# Fitting a minibinder to the helices of a kinesin heavy chain

A helical protein rich in charged residues poses an awkward chemical problem: its nonpolar side chains lie among lysines, arginines and glutamates that water already solvates well. A partner must bury surface without stranding those charges. Here the target is a kinesin heavy chain sequence from Solanoideae, possibly a single domain, and the partner is a 64-residue minibinder. All structures and shifts in binding are computed predictions, unconfirmed by experiment.

Target sequence: MQKELDNLKDILTFEKQNLEMAIYDCDKFSSLCNEKDAELKAALTEKRSLELRIPKLSSQGSKKTIPKELVDANNQVFEKIHEELKARSIFRTAEETKKRLLSEKSSLEEKIVELEKKSSESTAFFHQ

Starting binder: MTFEEKLDYYASKSPELAGNVQYIKENGIEALMSSDEPENLLEKLEDAPEFAEFIVEELRKRNS

Predicted starting complex, target first:
Amino acid sequence: MQKELDNLKDILTFEKQNLEMAIYDCDKFSSLCNEKDAELKAALTEKRSLELRIPKLSSQGSKKTIPKELVDANNQVFEKIHEELKARSIFRTAEETKKRLLSEKSSLEEKIVELEKKSSESTAFFHQ
Amino acid sequence: MTFEEKLDYYASKSPELAGNVQYIKENGIEALMSSDEPENLLEKLEDAPEFAEFIVEELRKRNS
């Protein structure tokens, strides 16, 4: 009983350290997502500015080519969308890891409490 | 596989994506290039990264 309890407490210490790292990663990747969102908004602002300056090309019909400046601005928007989606994927993975470690920590804490309770009940009975 | 065939594949794979596929079929993928659609695209696709990459790459191909 006590050997098992000591082992579980050592495992819990290790899991708490892993959870601290997962929390740090979540905060870091959340900040990265915010950074990529700001970059996307800047790229969208640049695209909108160009669209206002070249409205004839999009509204006047069947042009086969888009002005190079607008093509470049569109590509920047697509690049920033891709970067943000990647950052969100990394963040989601970190959140899933944190959620799993929280669940494992809680399960281990409950097991330790249960074993400590059984040990206490056995000791009390013996001294009756 | 054609673009539409790939859309149908993703719609059959996930009911959550079927609405996104229907929107694209009704409005055309180019509608996602408007100033409001990139933000809507992120919201709709954050849980479907493979589909999101497919859509973004198709938009890049058409932007030439």

Each step changes the incumbent, the best binder so far. The first incumbent has no reliable placement on the target.

## Binder helices 3, 4 and 5

Step 1 changes methionine 33 to glutamate in helix 3 and proline 49 to tryptophan in helix 5. Predicted binding is weaker. Neither version docks convincingly, so contacts cannot explain the difference.

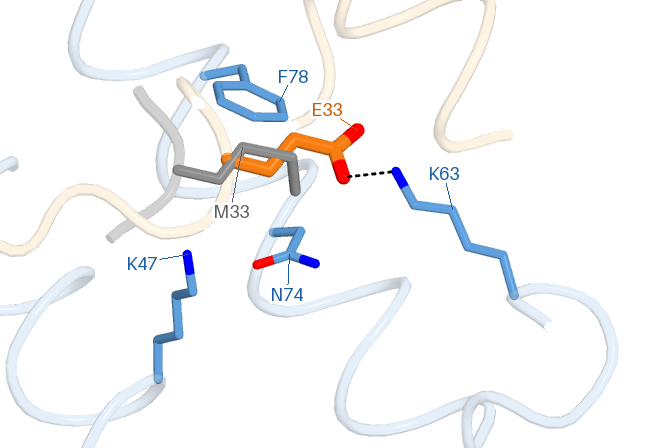
Methionine 33 to glutamate near target Lys47 and Phe78, with the old side chain gray, the new one orange and target residues blue. Each close-up shows one of several predicted models, with close polar atoms joined by dashes; the description keeps to bonds found in a majority of the models.

Step 2 takes proline 38 to tryptophan and glutamate 46 to arginine in helix 4, and arginine 60 to leucine in helix 5. The result is a poorer predicted binder, still without a settled position.

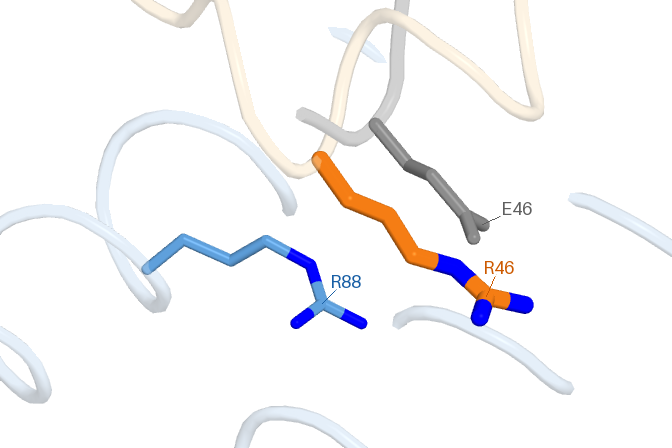
Glutamate 46 to arginine, with target Arg88.

In step 3, aspartate 36 to glutamine in helix 4 and valine 56 to lysine in helix 5 are together predicted to be deleterious. Both shift the charge toward positive, but there are no dependable contacts to interpret.

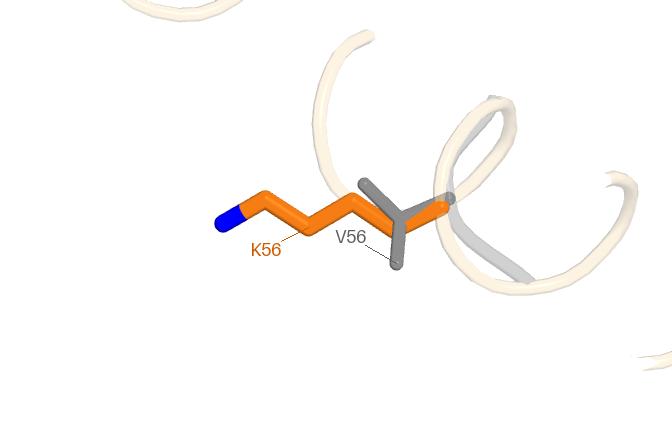
Valine 56 to lysine, with no target residue near enough to draw.

Step 4 pairs aspartate 47 to glutamate in helix 4 with leucine 59 to histidine in helix 5. The modelled interaction gets weaker, and the docking stays uncertain.

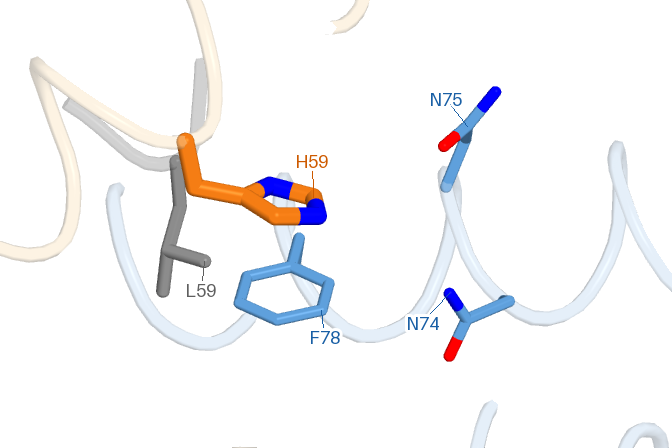
Leucine 59 to histidine beside target Asn74, Asn75 and Phe78.

Step 5, leucine 42 to arginine in helix 4 with alanine 52 to methionine in helix 5, weakens predicted binding. A charge replaces a nonpolar side chain, though what it faces is unresolved.

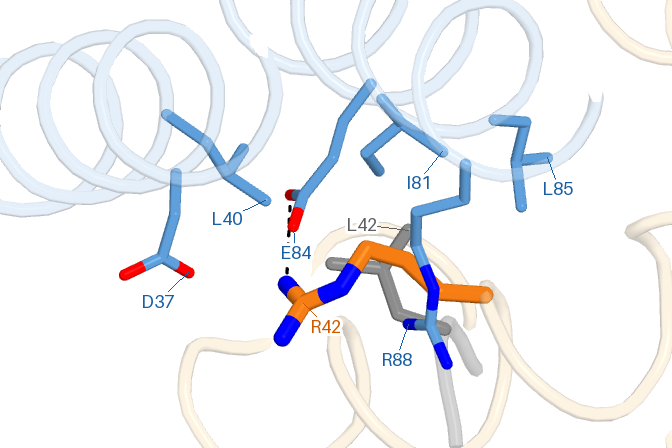
Leucine 42 to arginine near target Leu40, Ile81, Glu84 and Leu85.

Step 6 changes glutamate 39 to aspartate in helix 4, plus glutamate 53 to methionine and arginine 60 to threonine in helix 5. This is a poorer predicted binder, again lacking a trustworthy placement. The starting design remains the incumbent.

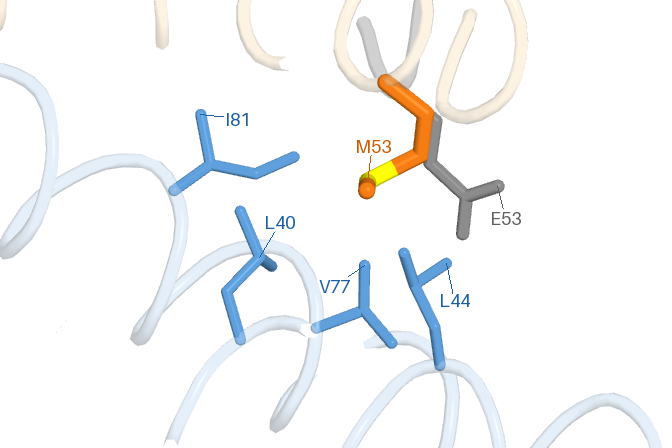
Glutamate 53 to methionine, with target Leu40, Leu44, Val77 and Ile81.

Step 7 changes methionine 33 to phenylalanine and, in a loop, alanine 48 to phenylalanine. Predicted binding is stronger, and both are carried forward. The binder now takes a defined position, with its Phe33 against target Phe78 and Ile81, where a rigid ring plausibly suits the nonpolar surface. Binder Phe48 makes no consistent target contact, but could contribute through the fold.

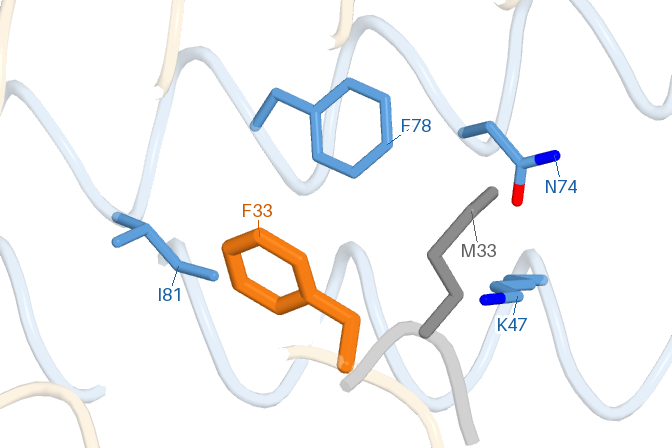
Methionine 33 to phenylalanine near target Lys47, Phe78 and Ile81.

## Helices 4 and 5 along the target's nonpolar strip

Step 8 combines glutamate 43 to leucine, glutamate 46 to aspartate and valine 56 to proline. The modelled interaction gets much weaker, and the defined placement is lost. In the incumbent, Glu43 only grazes target Arg88, Glu46 forms salt bridges with target Arg88 and Arg92, and Val56 rests against target Phe78 and His82. Aspartate may be too short for those bridges, while proline probably distorts helix 5.

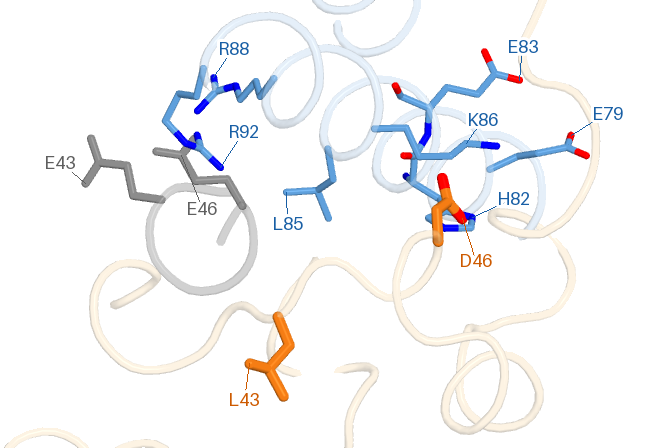
Glutamate 46 to aspartate and glutamate 43 to leucine, with target Leu85, Arg88 and Arg92.

Step 9 takes leucine 42 to glutamate, leucine 59 to phenylalanine and arginine 60 to leucine. Predicted binding is far weaker, with no reliable docking. The incumbent's Leu42 lies against target Glu84, Leu85 and Arg88, so a carboxylate there may be partly buried beside another acid. Its Leu59 and Arg60 both touch target Phe78, and leucine cannot reproduce the arginine's salt bridge to target Glu79.

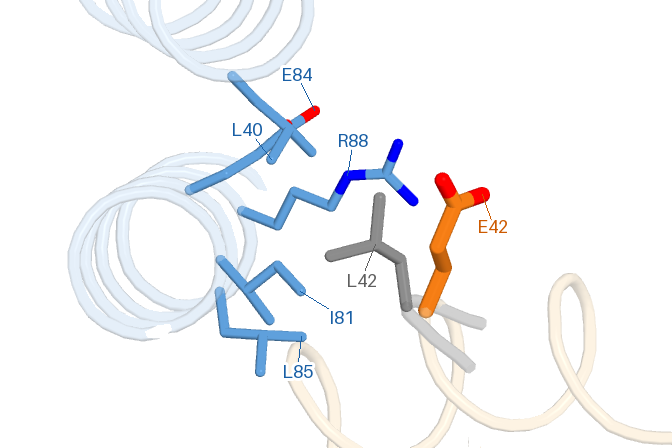
Leucine 42 to glutamate among target Ile81, Glu84, Leu85 and Arg88.

Step 10 changes tyrosine 23 to phenylalanine in helix 2, isoleucine 29 to leucine in helix 3 and proline 38 to leucine. It yields a much better predicted binder and the new incumbent. Binder positions 23 and 29 have no lasting target contact before or after. Whereas Pro38 lies on target Leu40 and Leu44, Leu38 meets target Val77 as the binder shifts.

Binder Phe33 trades target Ile81 for Ile66 and gains a backbone hydrogen bond to target Lys47, while binder Ser35 reaches target Arg48. Binder Glu39 loses its bridge to target Arg88 but escapes the like charge of target Asp37. Leucine may steady helix 4 and favor this seating, although its effect is not isolated.

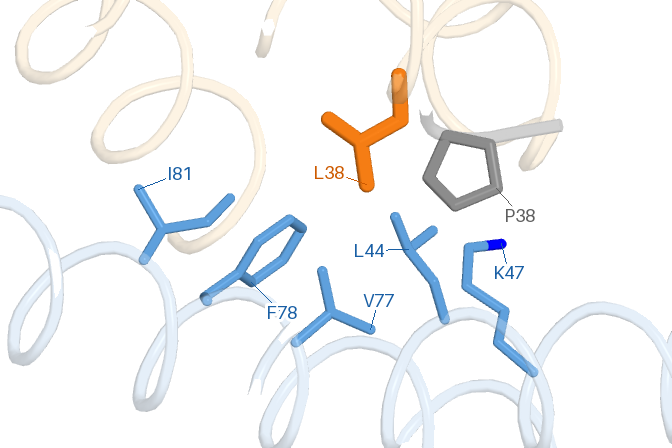
Proline 38 to leucine near target Leu44, Val77 and Ile81.

In step 11, aspartate 36 to serine with leucine 42 to tyrosine is predicted to be strongly deleterious. The incumbent's Asp36 pairs with target Arg48, and its Leu42 now sits against target Leu40 and Ile81. The variant has no settled position, perhaps because serine gives up the charge pair or tyrosine is too bulky.

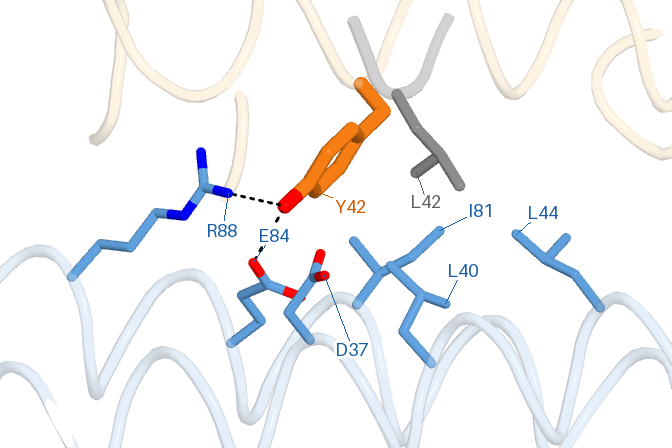
Leucine 42 to tyrosine beside target Leu40, Leu44 and Ile81.

Step 12 brings asparagine 27 to threonine in helix 2, phenylalanine 33 to asparagine and glutamate 46 to tryptophan. The modelled interaction gets stronger, and all three enter the incumbent. Where Glu46 bridges to target Arg88, Trp46 spreads across target Leu40, Ile81, Glu84, Leu85 and Arg88. Burying the broad indole plausibly outweighs an exposed salt bridge, though the changes are not separated.

Binder Asn33 gives up packing with target Ile66 and Phe78 but keeps the backbone bond to Lys47, which needs no ring. Binder position 27 stays out of steady contact. Elsewhere, binder Glu39 gains a bridge to target Lys41, binder Glu53 hydrogen-bonds to target His82, and binder Ala52 replaces Leu45 against target Leu85.

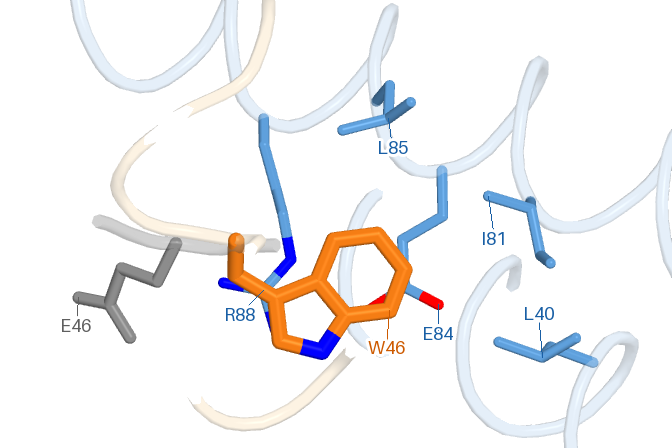
Glutamate 46 to tryptophan among target Leu40, Ile81, Glu84, Leu85 and Arg88.

## The target's basic edge and the surface around Phe78

Step 13 changes aspartate 36 to methionine, alanine 52 to glutamate and arginine 62 to phenylalanine. Predicted binding is much weaker. Met36 merely brushes target Arg48 in place of a salt bridge, and Phe62 loses the arginine's faint contact with target Ile66. Glu52 still touches target Leu85, putting charge against hydrocarbon. Binder Glu39 also loses its bridges to target Lys41 and Arg48, and binder Ser35 its hydrogen bond to target Lys47, suggesting that these polar contacts depend on one another.

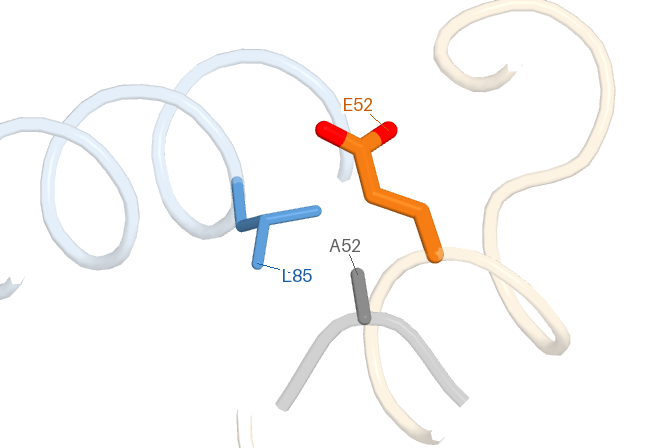
Alanine 52 to glutamate beside target Leu85.

Step 14 joins alanine 52 to glutamate, leucine 59 to asparagine and serine 64 to glycine. The variant is a far poorer predicted binder and cannot be placed reliably. Polar groups replace the nonpolar side chains that meet target Leu85 and Phe78, a likely cost. The binder's terminal Ser64 only skims target Ile66 and Val71, so it has less contact to lose.

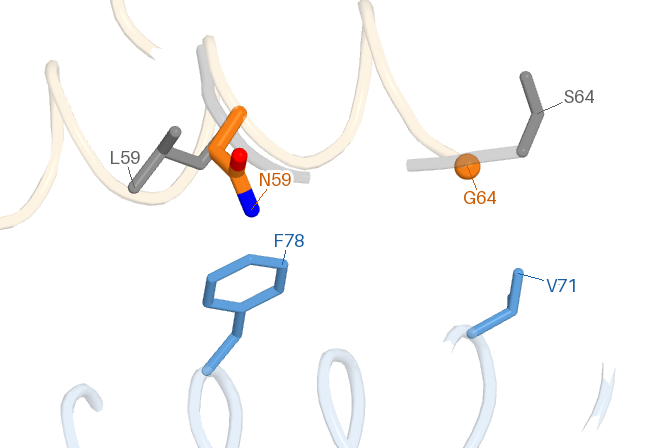
Leucine 59 to asparagine and serine 64 to glycine, with target Val71 and Phe78.

Step 15 takes glutamate 53 to aspartate, leucine 59 to isoleucine and arginine 60 to asparagine. The modelled interaction weakens sharply, and docking becomes uncertain. The incumbent's Glu53 bonds to target His82 and lies against Leu85, a reach that aspartate may lack. Its Leu59 and Arg60 cover target Phe78, which beta-branched isoleucine and short asparagine may do less well.

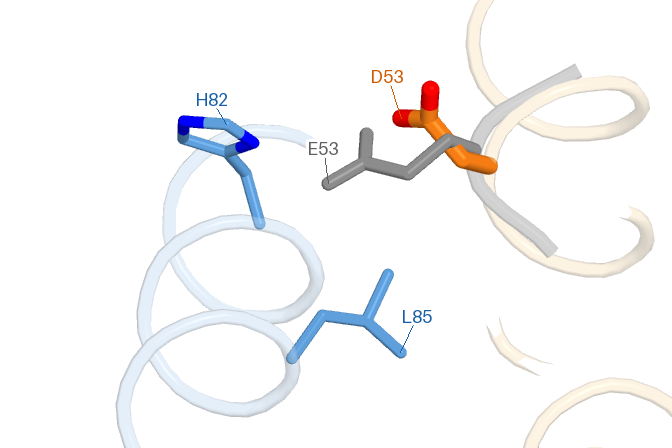
Glutamate 53 to aspartate beside target His82 and Leu85.

In step 16, glutamate 39 to isoleucine with serine 64 to isoleucine is predicted to be highly deleterious. Ile39 keeps contact with target Leu44 but forfeits the salt bridges to target Lys41 and Arg48, and binder Ser35 loses its hydrogen bonds to target Lys47 and Glu51. Ile64 just exchanges glancing contacts, now with target Asn74 and Phe78. The added hydrocarbon apparently cannot repay the lost polar network.

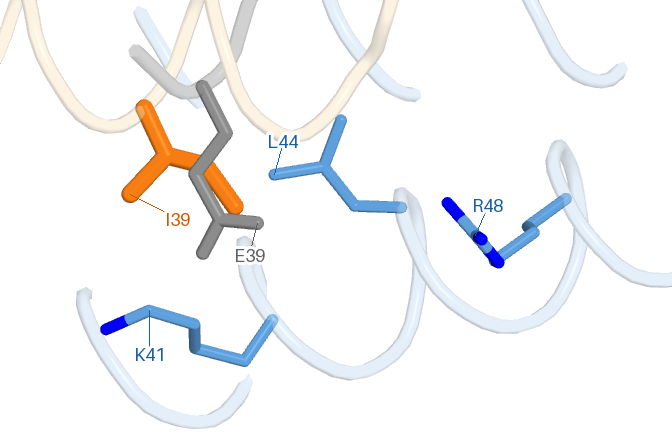
Glutamate 39 to isoleucine near target Lys41, Leu44 and Arg48.

Step 17 changes arginine 60 to glutamate and arginine 62 to alanine. Predicted binding is weaker. Glu60 stays against target Phe78 and adds a hydrogen bond to His82, while Ala62 drops the light touch on target Ile66. Losses elsewhere may outweigh the new bond: binder Trp46 leaves target Ile81, binder Ala52 leaves target Leu85, and binder Ser35 no longer bonds to target Lys47.

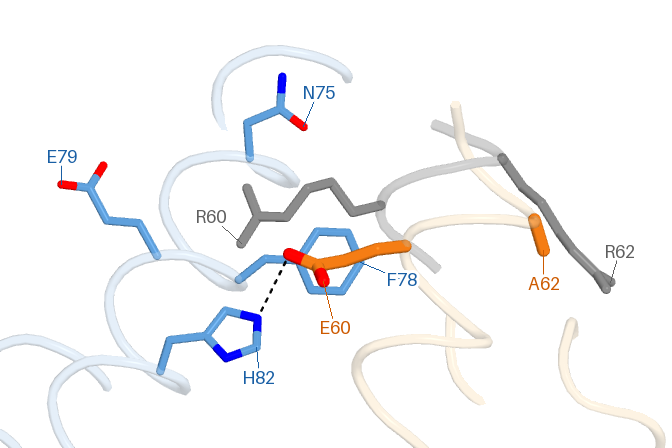
Arginine 60 to glutamate and arginine 62 to alanine, with target Phe78, Glu79 and His82.

## The whole interface

The best design is the incumbent from step 12, which also carries the changes of step 10 and Phe48 from step 7. It is a far better predicted binder than the start, with a confidently modelled interface.

Final binder: MTFEEKLDYYASKSPELAGNVQFIKETGLEALNSSDELENLLEKLWDFPEFAEFIVEELRKRNS

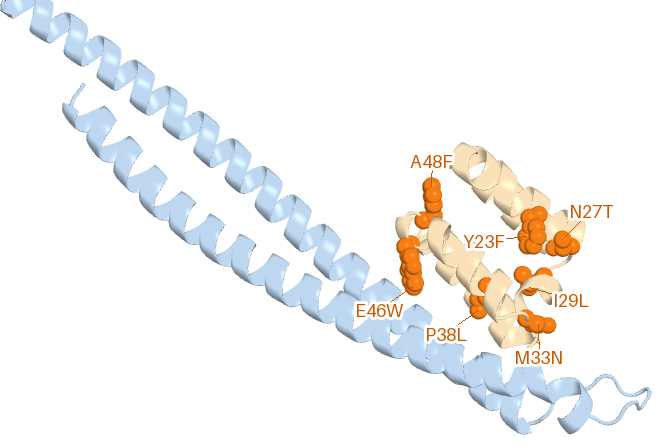
The final complex, with the target pale blue, the binder pale orange and side chains that differ from the start as orange spheres.

The predictions favor a nonpolar center. On binder helix 4, Leu38 and Leu42 meet target Ile81, and a large aromatic at 46 spans target Leu40 and Leu85. On helix 5, small Ala52 meets target Leu85, while Val56, Leu59 and the long Arg60 cover target Phe78.

Around that center they favor matched polar groups: acidic binder Asp36 and Glu39 at the target's Lys41 and Arg48 patch, binder Ser35 bonding to target Lys47 and Glu51, and binder Glu53 reaching target His82. The backbone of binder Asn33 holds target Lys47, and binder Asn63 bonds to target Asn74, Asn75 and the Val71 backbone.

They disfavor removing the acids at binder positions 36 and 39, charge or extra bulk at 42 and 52, proline at 56, and every replacement tried at 59 and 60. Because all changes come in combinations, each single-position preference remains an inference.